# Substitutions in a minibinder against a 4-oxalocrotonate tautomerase family enzyme

The target was a 4-oxalocrotonate tautomerase family enzyme from Hyphomicrobiales.

Target sequence: MPIITVRYATRNDATPQDVSIAAAEASTSFLRKQADLTTVTAEPADPSQWFIAGKSLSDHGLASFWLEIRVVEGTNTKQERERFIAAIFDVMGQLLGPVHHESYVHIHEVRADAYGFGGRTQERRFIEARPLPATVEGV

Starting binder sequence: SRESAERSTRLVQKATEAETGIFPDVVVRAMDSDDPNVELFAYLFVVDLPDGRRIHVSVEAKVVTDADGNRTYRLVINLRDDDDVKTVIVRAS

Modelled complex:
């Protein structure tokens, strides 16, 4: 159920599909998210127009990326988030070539009542999926 | 341990070569474990095939050391070729 956005700049032949698959697989493997309920948008950017420390990526001779992921608050641990960040950096280095160390992963934890898909909040989906307590009746 | 990581890496490499024909130049990464007798490793990588296909590989490895110092390895390797995912389970002692 996460939504992931990736903007990236590289001289390598990595496609938006390659970047999207890697992001989704990292979400599944390290944040334990369901693969069939994961949305990714990936957009290439021009390395000559992406600046770090006042210098373009073209002039650095490096790639870079900015990944944002939104997840419901309380559904992941600190260790899971650390592993996800590390895994993203590693696989992006493989796809994009050497990445500038000032490439970013932003994990946004959102309240269940302020996040949703298909016209419903995640809080609503949780309530509706919850089994009703067994009724104890004195008959 | 260095021995557990190196063997897990070799098992990943062997399984990947068996499935794709390509021996990957990769190493697994250690992950935190709460049990001193259990080591966890993971890695994500890609394999470029000669025909232009790109296989996305995800690896999770668990290494358990028993009281006698014997290690058992269990790896779950997912290979994604476009929409097709194949899961390979590797066990070793």
């Amino acid at each position: 159920m996460p939504i992931i956005t990736v903007r990236y700049a590289t001289r390598n032949d990595a496609t938006p599909q390659d970047v999207s698959i890697a992001a989704a697989e990292a979400s599944t493997s390290f944040l334990r998210k369901q693969a069939d309920l994961t949305t990714v948008t990936a957009e290439p950017a021009d390395p000559s127009q992406w600046f770090i420390a006042g210098k373009s990526l073209s002039d650095h001779g490096l790639a870079s990326f900015w990944l944002e992921i939104r997840v419901v608050e309380g559904t992941n641990t600190k260790q899971e988030r650390e592993r996800f960040i590390a895994a993203i950096f590693d696989v992006m280095g493989q796809l994009l070539g050497p990445v500038h160390h000032e490439s970013y992963v932003h994990i946004h934890e959102v309240r269940a009542d302020a996040y949703g898909f298909g016209g419903r909040t995640q809080e609503r989906r949780f309530i509706e999926a919850r089994p009703l307590p067994a009724t104890v009746e004195g008959v | 341990s260095r021995e557990s990581a190196e063997r897990s890496t070799r098992l990943v490499q062997k399984a990947t070569e068996a499935e794709t024909g390509i021996f990957p130049d990769v190493v697994v990464r250690a992950m935190d474990s709460d049990d001193p007798n259990v080591e966890l490793f993971a890695y994500l990588f890609v394999v470029d095939l000669p025909d232009g296909r790109r296989i996305h590989v995800s690896v999770e490895a668990k290494v358990v050391t028993d009281a006698d110092g014997n290690r058992t390895y269990r790896l779950v390797i997912n290979l994604r070729d476009d929409d097709d995912v194949k899961t390979v389970i590797v066990r070793a002692s």

All structures and effects described here were computed predictions, not measurements, and real binding may differ.

## Binder loop position 29 and the fourth strand

The first step put aspartate in place of the binder's Arg29, a loop residue that formed a salt bridge with target Asp90. For binding to the target, the substitution was predicted to be highly detrimental. No reliable complex emerged, plausibly because an attractive charge pair had become a repulsive one. The starting design remained the baseline.

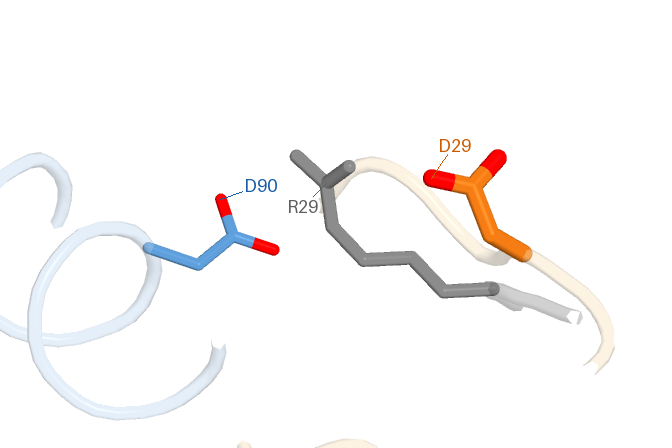
Aspartate in place of binder Arg29 near target Asp90, with the old side chain gray, the new one orange and the target blue. The close-ups each come from a single predicted structure, whose polar contacts are dashed; the text counts only contacts that most of the models share.

Phenylalanine was next put in place of the binder's Val88, a fourth-strand residue with no consistent target contact. Judged against the baseline, the variant's modelled hold on the target was much looser. Its position on the target was uncertain, and the contacts did not explain the loss.

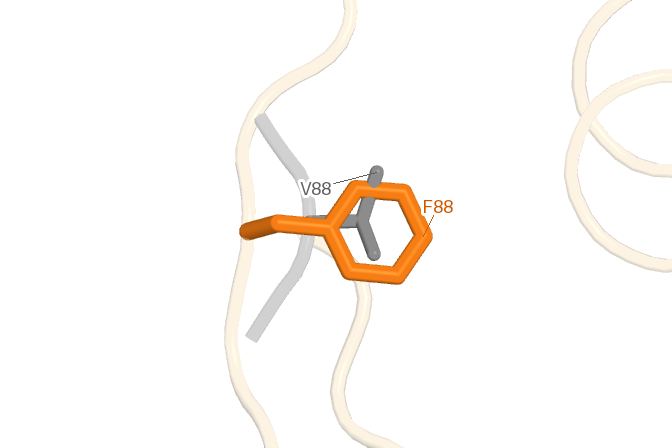
Phenylalanine in place of binder Val88, with no target residue near enough to be shown.

Phenylalanine was then tried in place of the binder's Arg29, the salt-bridge partner of target Asp90. Our calculations indicated that this strongly favored complex formation. The ring lay against target Phe30, Arg83, Ala86 and Ala87, while binder Val27 came into contact with target Asp90. Covering this largely nonpolar helical patch was probably worth more than the salt bridge. The Phe29 variant became the baseline.

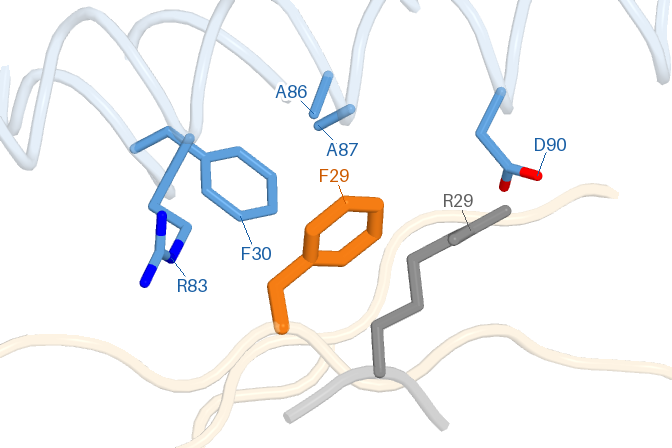
Phenylalanine in place of binder Arg29, with target Phe30, Arg83, Ala86, Ala87 and Asp90.

## The binder's first strand and loop around target Phe30

Methionine was introduced in place of the binder's Leu44, which reached from the first strand to target Glu25, Ala26, Phe30 and Val91. In this mutant, predicted target binding was diminished. Methionine kept those partners and added target Ala22, so lost contacts were not the explanation. Its more flexible chain may have been costlier to hold in position.

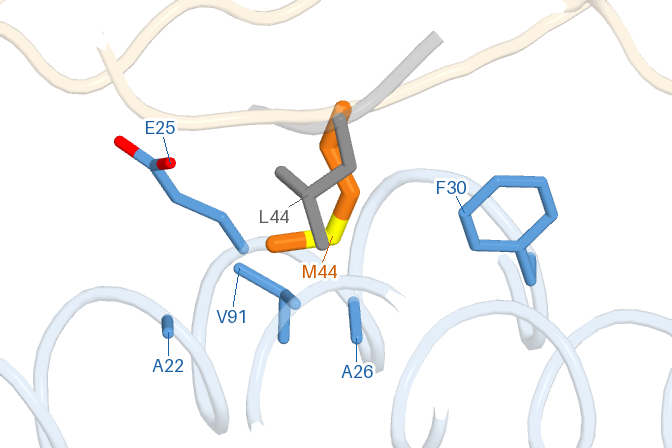
Methionine in place of binder Leu44, with target Ala22, Glu25, Ala26, Phe30 and Val91.

The next step put threonine in place of binder Leu44, facing the same patch around target Ala26 and Val91. The substitution was expected to be very detrimental to binding. No dependable binding mode was found. Threonine, short and partly polar, probably could not fill the space that leucine had occupied.

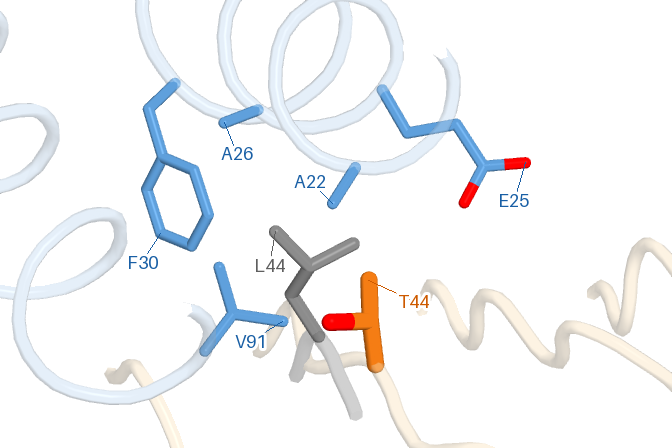
Threonine in place of binder Leu44, with target Ala22, Glu25, Ala26, Phe30 and Val91.

Glutamine in place of binder Leu44 again altered the side chain resting on target Phe30 and Val91. Relative to the baseline, the computed hold on the target was far looser. The complex was poorly defined. Glutamine has sufficient reach, so the likelier problem was burying a polar amide against a mostly hydrophobic surface.

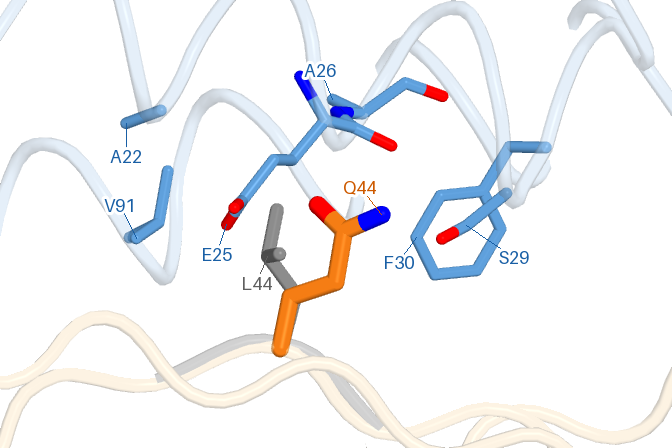
Glutamine in place of binder Leu44, with target Ala22, Glu25, Ala26, Ser29, Phe30 and Val91.

In the binder's loop, valine was put in place of Met31, which lay against target Phe30 and Arg83. The calculations indicated that this disfavored complex formation. Valine only grazed target Arg83, which formed a salt bridge with binder Asp32. Binder Leu44 gained a backbone hydrogen bond to target Gln94, and contact with target Leu95 passed from binder Arg54 to His56. These adjustments apparently did not make up for methionine's reach to target Phe30.

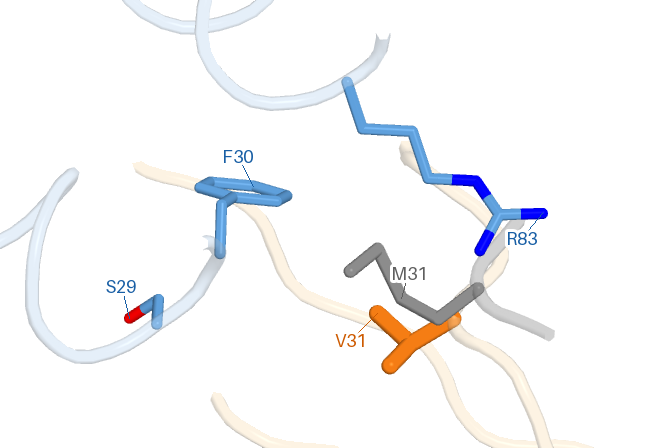
Valine in place of binder Met31, with target Ser29, Phe30 and Arg83.

Methionine was tested in place of the binder's Phe29, whose ring covered target Phe30, Arg83, Ala86 and Ala87. The mutant's predicted binding was greatly diminished. Methionine still met target Phe30 and Arg83 but missed both alanines. Binder Asp32 also left target Gln79 and paired with target Arg83, close to the like charge of target Glu80. A thin chain seemed unable to cover the patch as a broad ring did.

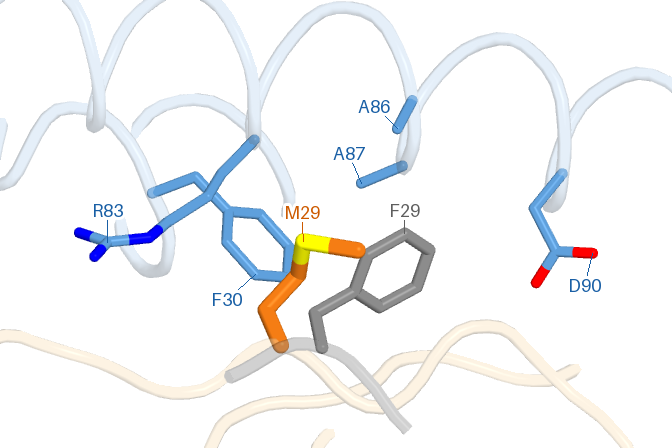
Methionine in place of binder Phe29, with target Phe30, Arg83, Ala86, Ala87 and Asp90.

Leucine in place of binder Phe29 presented a branched side chain to the same target patch. For binding, this was predicted to be severely detrimental. The binder could not be placed with confidence. Together with the methionine result, this suggested that hydrophobicity alone was insufficient and that the ring's size or flatness mattered.

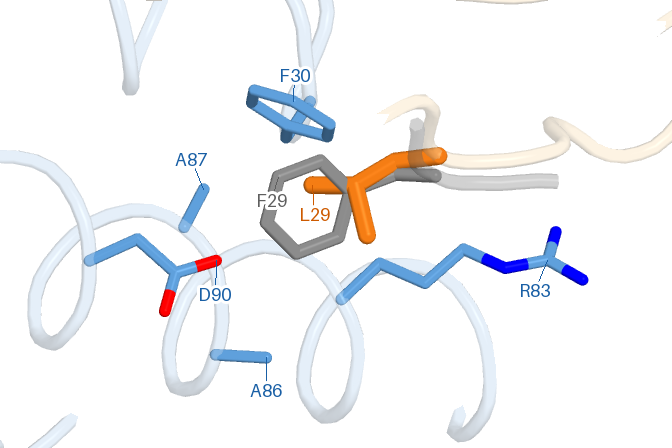
Leucine in place of binder Phe29, with target Phe30, Arg83, Ala86, Ala87 and Asp90.

## The binder strands facing target Asp18, Val91 and Leu95

On the binder's second strand, leucine was put in place of Arg54, which lay along target Asp18 and Leu95 and formed a salt bridge with the aspartate. Against the baseline, the variant's modelled hold was much looser. No trustworthy arrangement resulted, perhaps because leucine offered nonpolar surface but nothing to complement the acidic group.

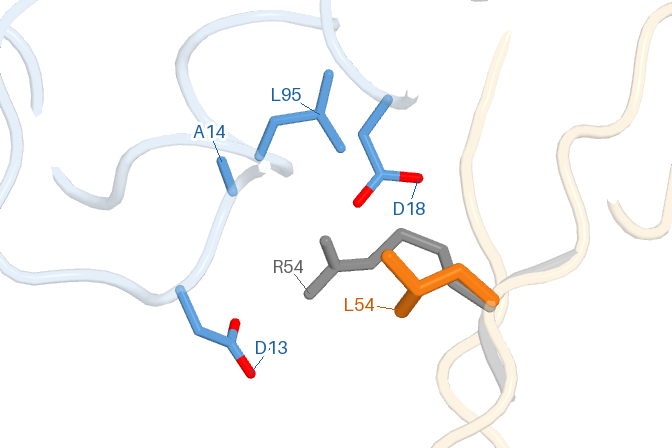
Leucine in place of binder Arg54, with target Asp13, Ala14, Asp18 and Leu95.

Glycine in place of binder Leu44 removed the side chain touching target Glu25, Ala26, Phe30 and Val91. Our calculations indicated that this strongly disfavored complex formation. The interface could not be defined. Glycine presumably left a gap, and its backbone freedom may also have loosened the strand.

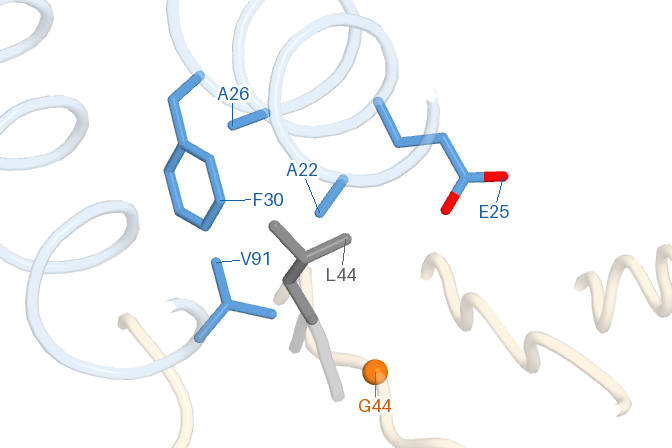
Glycine in place of binder Leu44, with target Ala22, Glu25, Ala26, Phe30 and Val91.

Phenylalanine was then put in place of binder Arg54, the neighbor of target Asp18 and Leu95. In this mutant, computed binding was sharply diminished. No reliable contacts could be assigned. Although a ring might suit target Leu95, it was probably a poor partner for a carboxylate, which prefers water or polar groups.

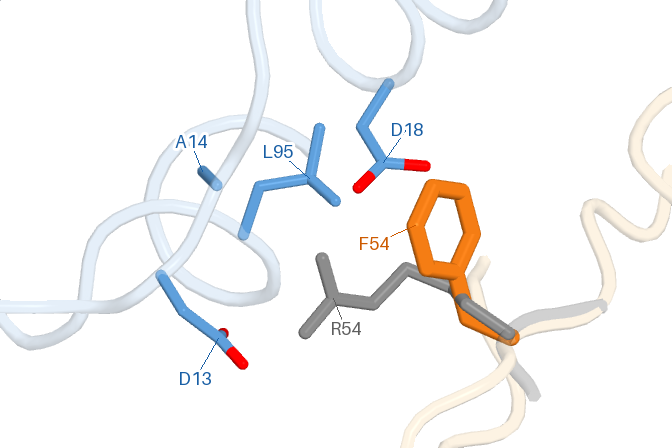
Phenylalanine in place of binder Arg54, with target Asp13, Ala14, Asp18 and Leu95.

Lysine in place of binder Arg54 exchanged the guanidinium group paired with target Asp18 for an amine. For binding to the target, the substitution was predicted to be about neutral. Lysine still lay along target Asp18 and Leu95, though without the salt bridge, and binder His56 gained contact with target Ala22. A long, positively charged side chain thus seemed sufficient even without close pairing. The baseline kept Arg54.

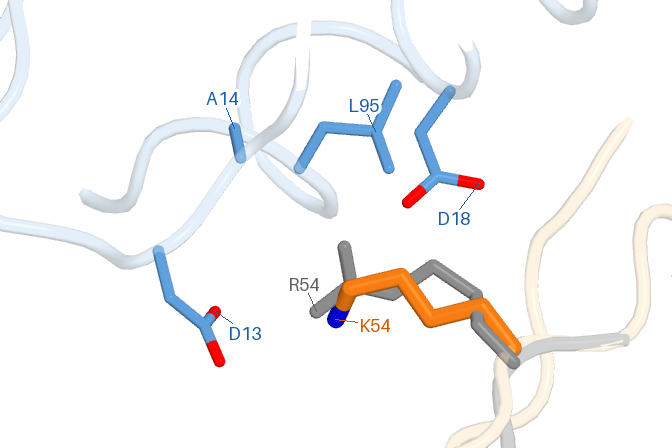
Lysine in place of binder Arg54, with target Asp13, Ala14, Asp18 and Leu95.

Aspartate in place of binder Arg54 reversed the charge of the residue touching target Asp18 and Leu95. Compared with the baseline, the expected hold on the target was far looser. The binding mode was unresolved. The short acid was probably repelled by target Asp18 and unable to reach target Leu95.

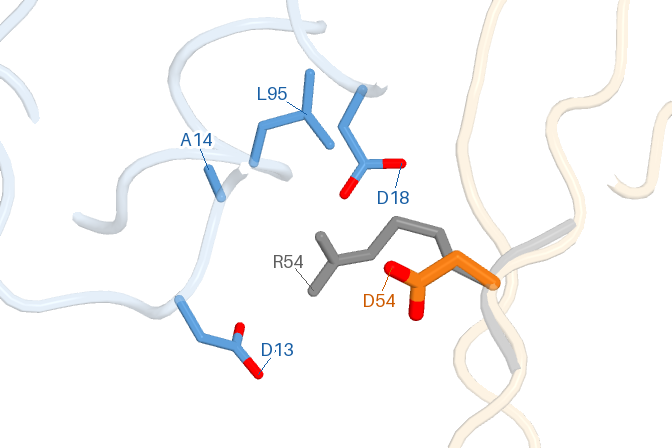
Aspartate in place of binder Arg54, with target Asp13, Ala14, Asp18 and Leu95.

## Binder loop positions 27 and 83

Threonine was introduced in place of the binder's Val27, a loop residue resting against target Asp90. The calculations indicated that this favored complex formation. Threonine formed a hydrogen bond to that aspartate, while binder Asp32 traded its contact with target Gln79 for a salt bridge with target Arg83. Threonine resembles valine in shape, and its hydroxyl likely suited the carboxylate better than a methyl group had. This variant, carrying Thr27 and Phe29, became the baseline.

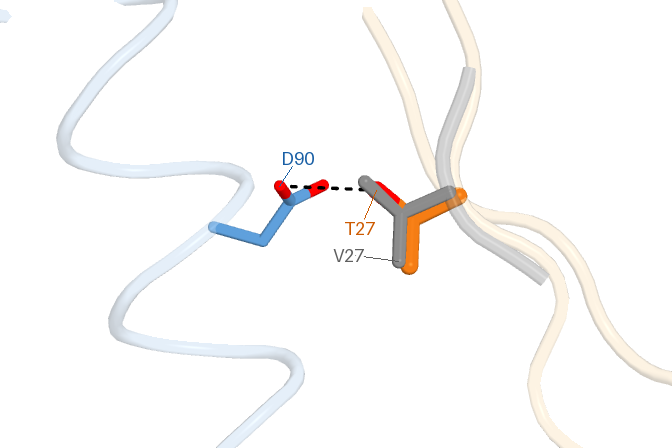
Threonine in place of binder Val27, with target Asp90.

Asparagine was put in place of the binder's Asp83, a loop residue without a persistent target contact. The mutant's predicted binding was essentially preserved. Asparagine did not engage the target either, suggesting that the charge here mattered little. The substitution was not carried forward.

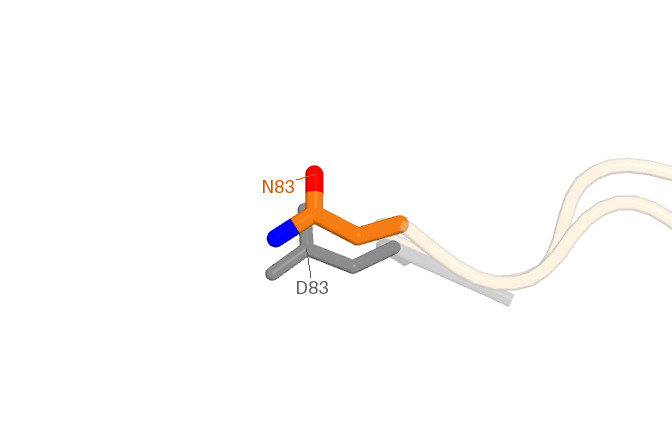
Asparagine in place of binder Asp83, with no target residue near enough to be shown.

## The binder's second strand beside target Asp18 and Ile21

Tyrosine was tried in place of the binder's His56, which touched target Asp18 and Ile21 and hydrogen-bonded to the aspartate. The substitution was computed to be highly detrimental to binding. Tyrosine hydrogen-bonded to both the side chain and backbone of target Asp18, kept Ile21 and reached Ala22 and Leu95. However, binder Val46 lost its packing against target Gln94, as did binder Arg80 against target Ile21. Binder Asp32 gave up its salt bridge for contacts with target Gln79, while binder Phe29 touched target Arg83. The larger ring may have gained its own contacts by shifting the rest of the interface.

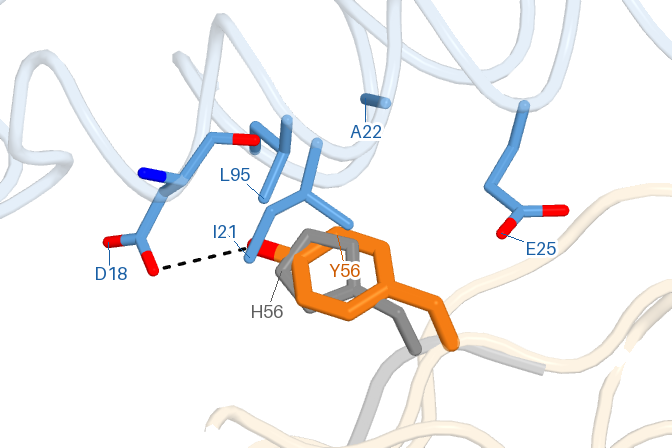
Tyrosine in place of binder His56, with target Asp18, Ile21, Ala22, Glu25 and Leu95.

Arginine was also tested in place of binder His56, against target Asp18 and Ile21. Judged against the baseline, the modelled hold was much looser. No convincing complex was obtained. Despite the nearby acids, the site seemed to prefer a compact ring to a long cationic chain.

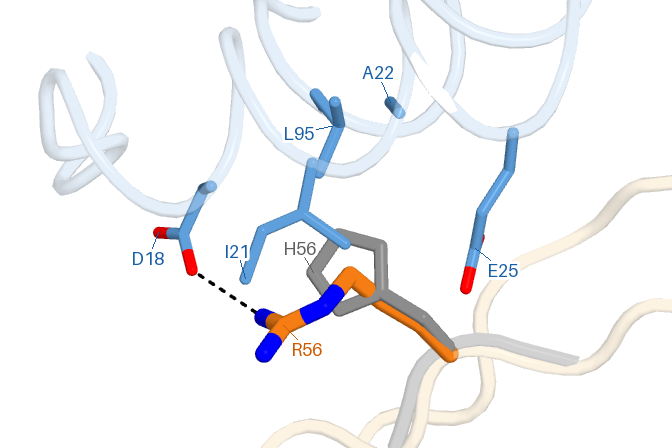
Arginine in place of binder His56, with target Asp18, Ile21, Ala22, Glu25 and Leu95.

Asparagine was put in place of binder Arg54, which still spanned target Asp18 and Leu95. Our calculations indicated that this strongly disfavored complex formation. The binder's placement was uncertain. Polarity alone apparently could not replace the length and positive charge shared by arginine and lysine.

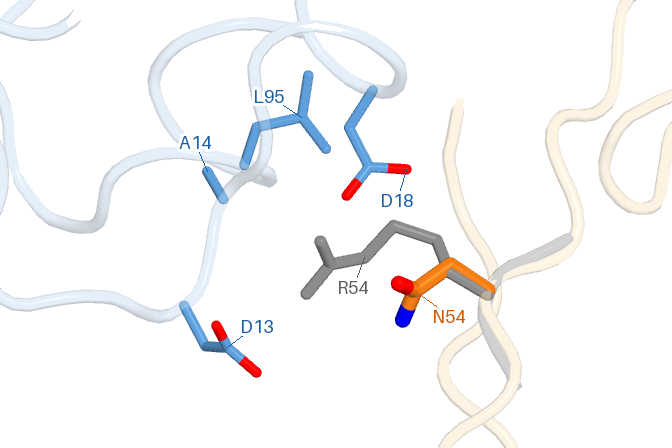
Asparagine in place of binder Arg54, with target Asp13, Ala14, Asp18 and Leu95.

## The whole interface

The best design carried threonine in place of Val27 and phenylalanine in place of Arg29. It was predicted to bind far better than the starting design, with a confidently modelled interface.

Final binder sequence: SRESAERSTRLVQKATEAETGIFPDVTVFAMDSDDPNVELFAYLFVVDLPDGRRIHVSVEAKVVTDADGNRTYRLVINLRDDDDVKTVIVRAS

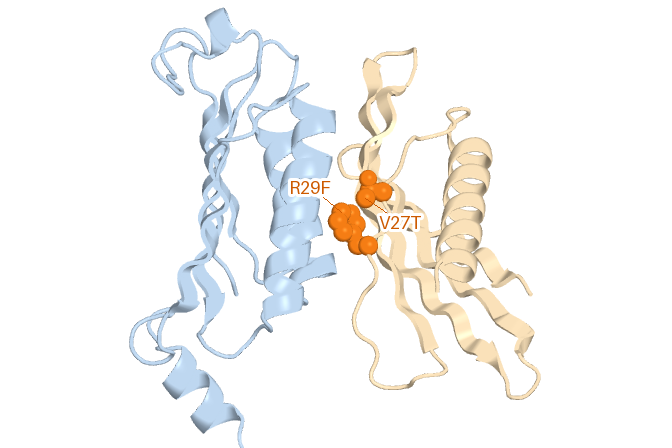
The final complex, with the target pale blue, the binder pale orange and the substituted side chains as orange spheres.

The predictions favored a hydrophobic cluster around target Phe30, built from an aromatic ring at binder position 29, a long methionine at 31 and leucine at 44. Near the target's acids they favored polar binder residues: threonine at 27 for target Asp90, and a long positive side chain at 54 with a compact histidine at 56 for target Asp18.

Other binder residues contributed modelled contacts but were not varied. Ala30 and Asp32 met target Arg83, Ala42 met target Phe30, Val46 met target Gln94 and Leu95, Arg80 met target Ile21 and Glu25, and Asp82 met target Gln17.

In the binder, the predictions argued against nonaromatic residues at 29, shortening at 31, small, polar or more flexible residues at 44, neutral or acidic residues at 54, and larger residues at 56. They also disfavored phenylalanine at 88, even though that position lay outside the interface.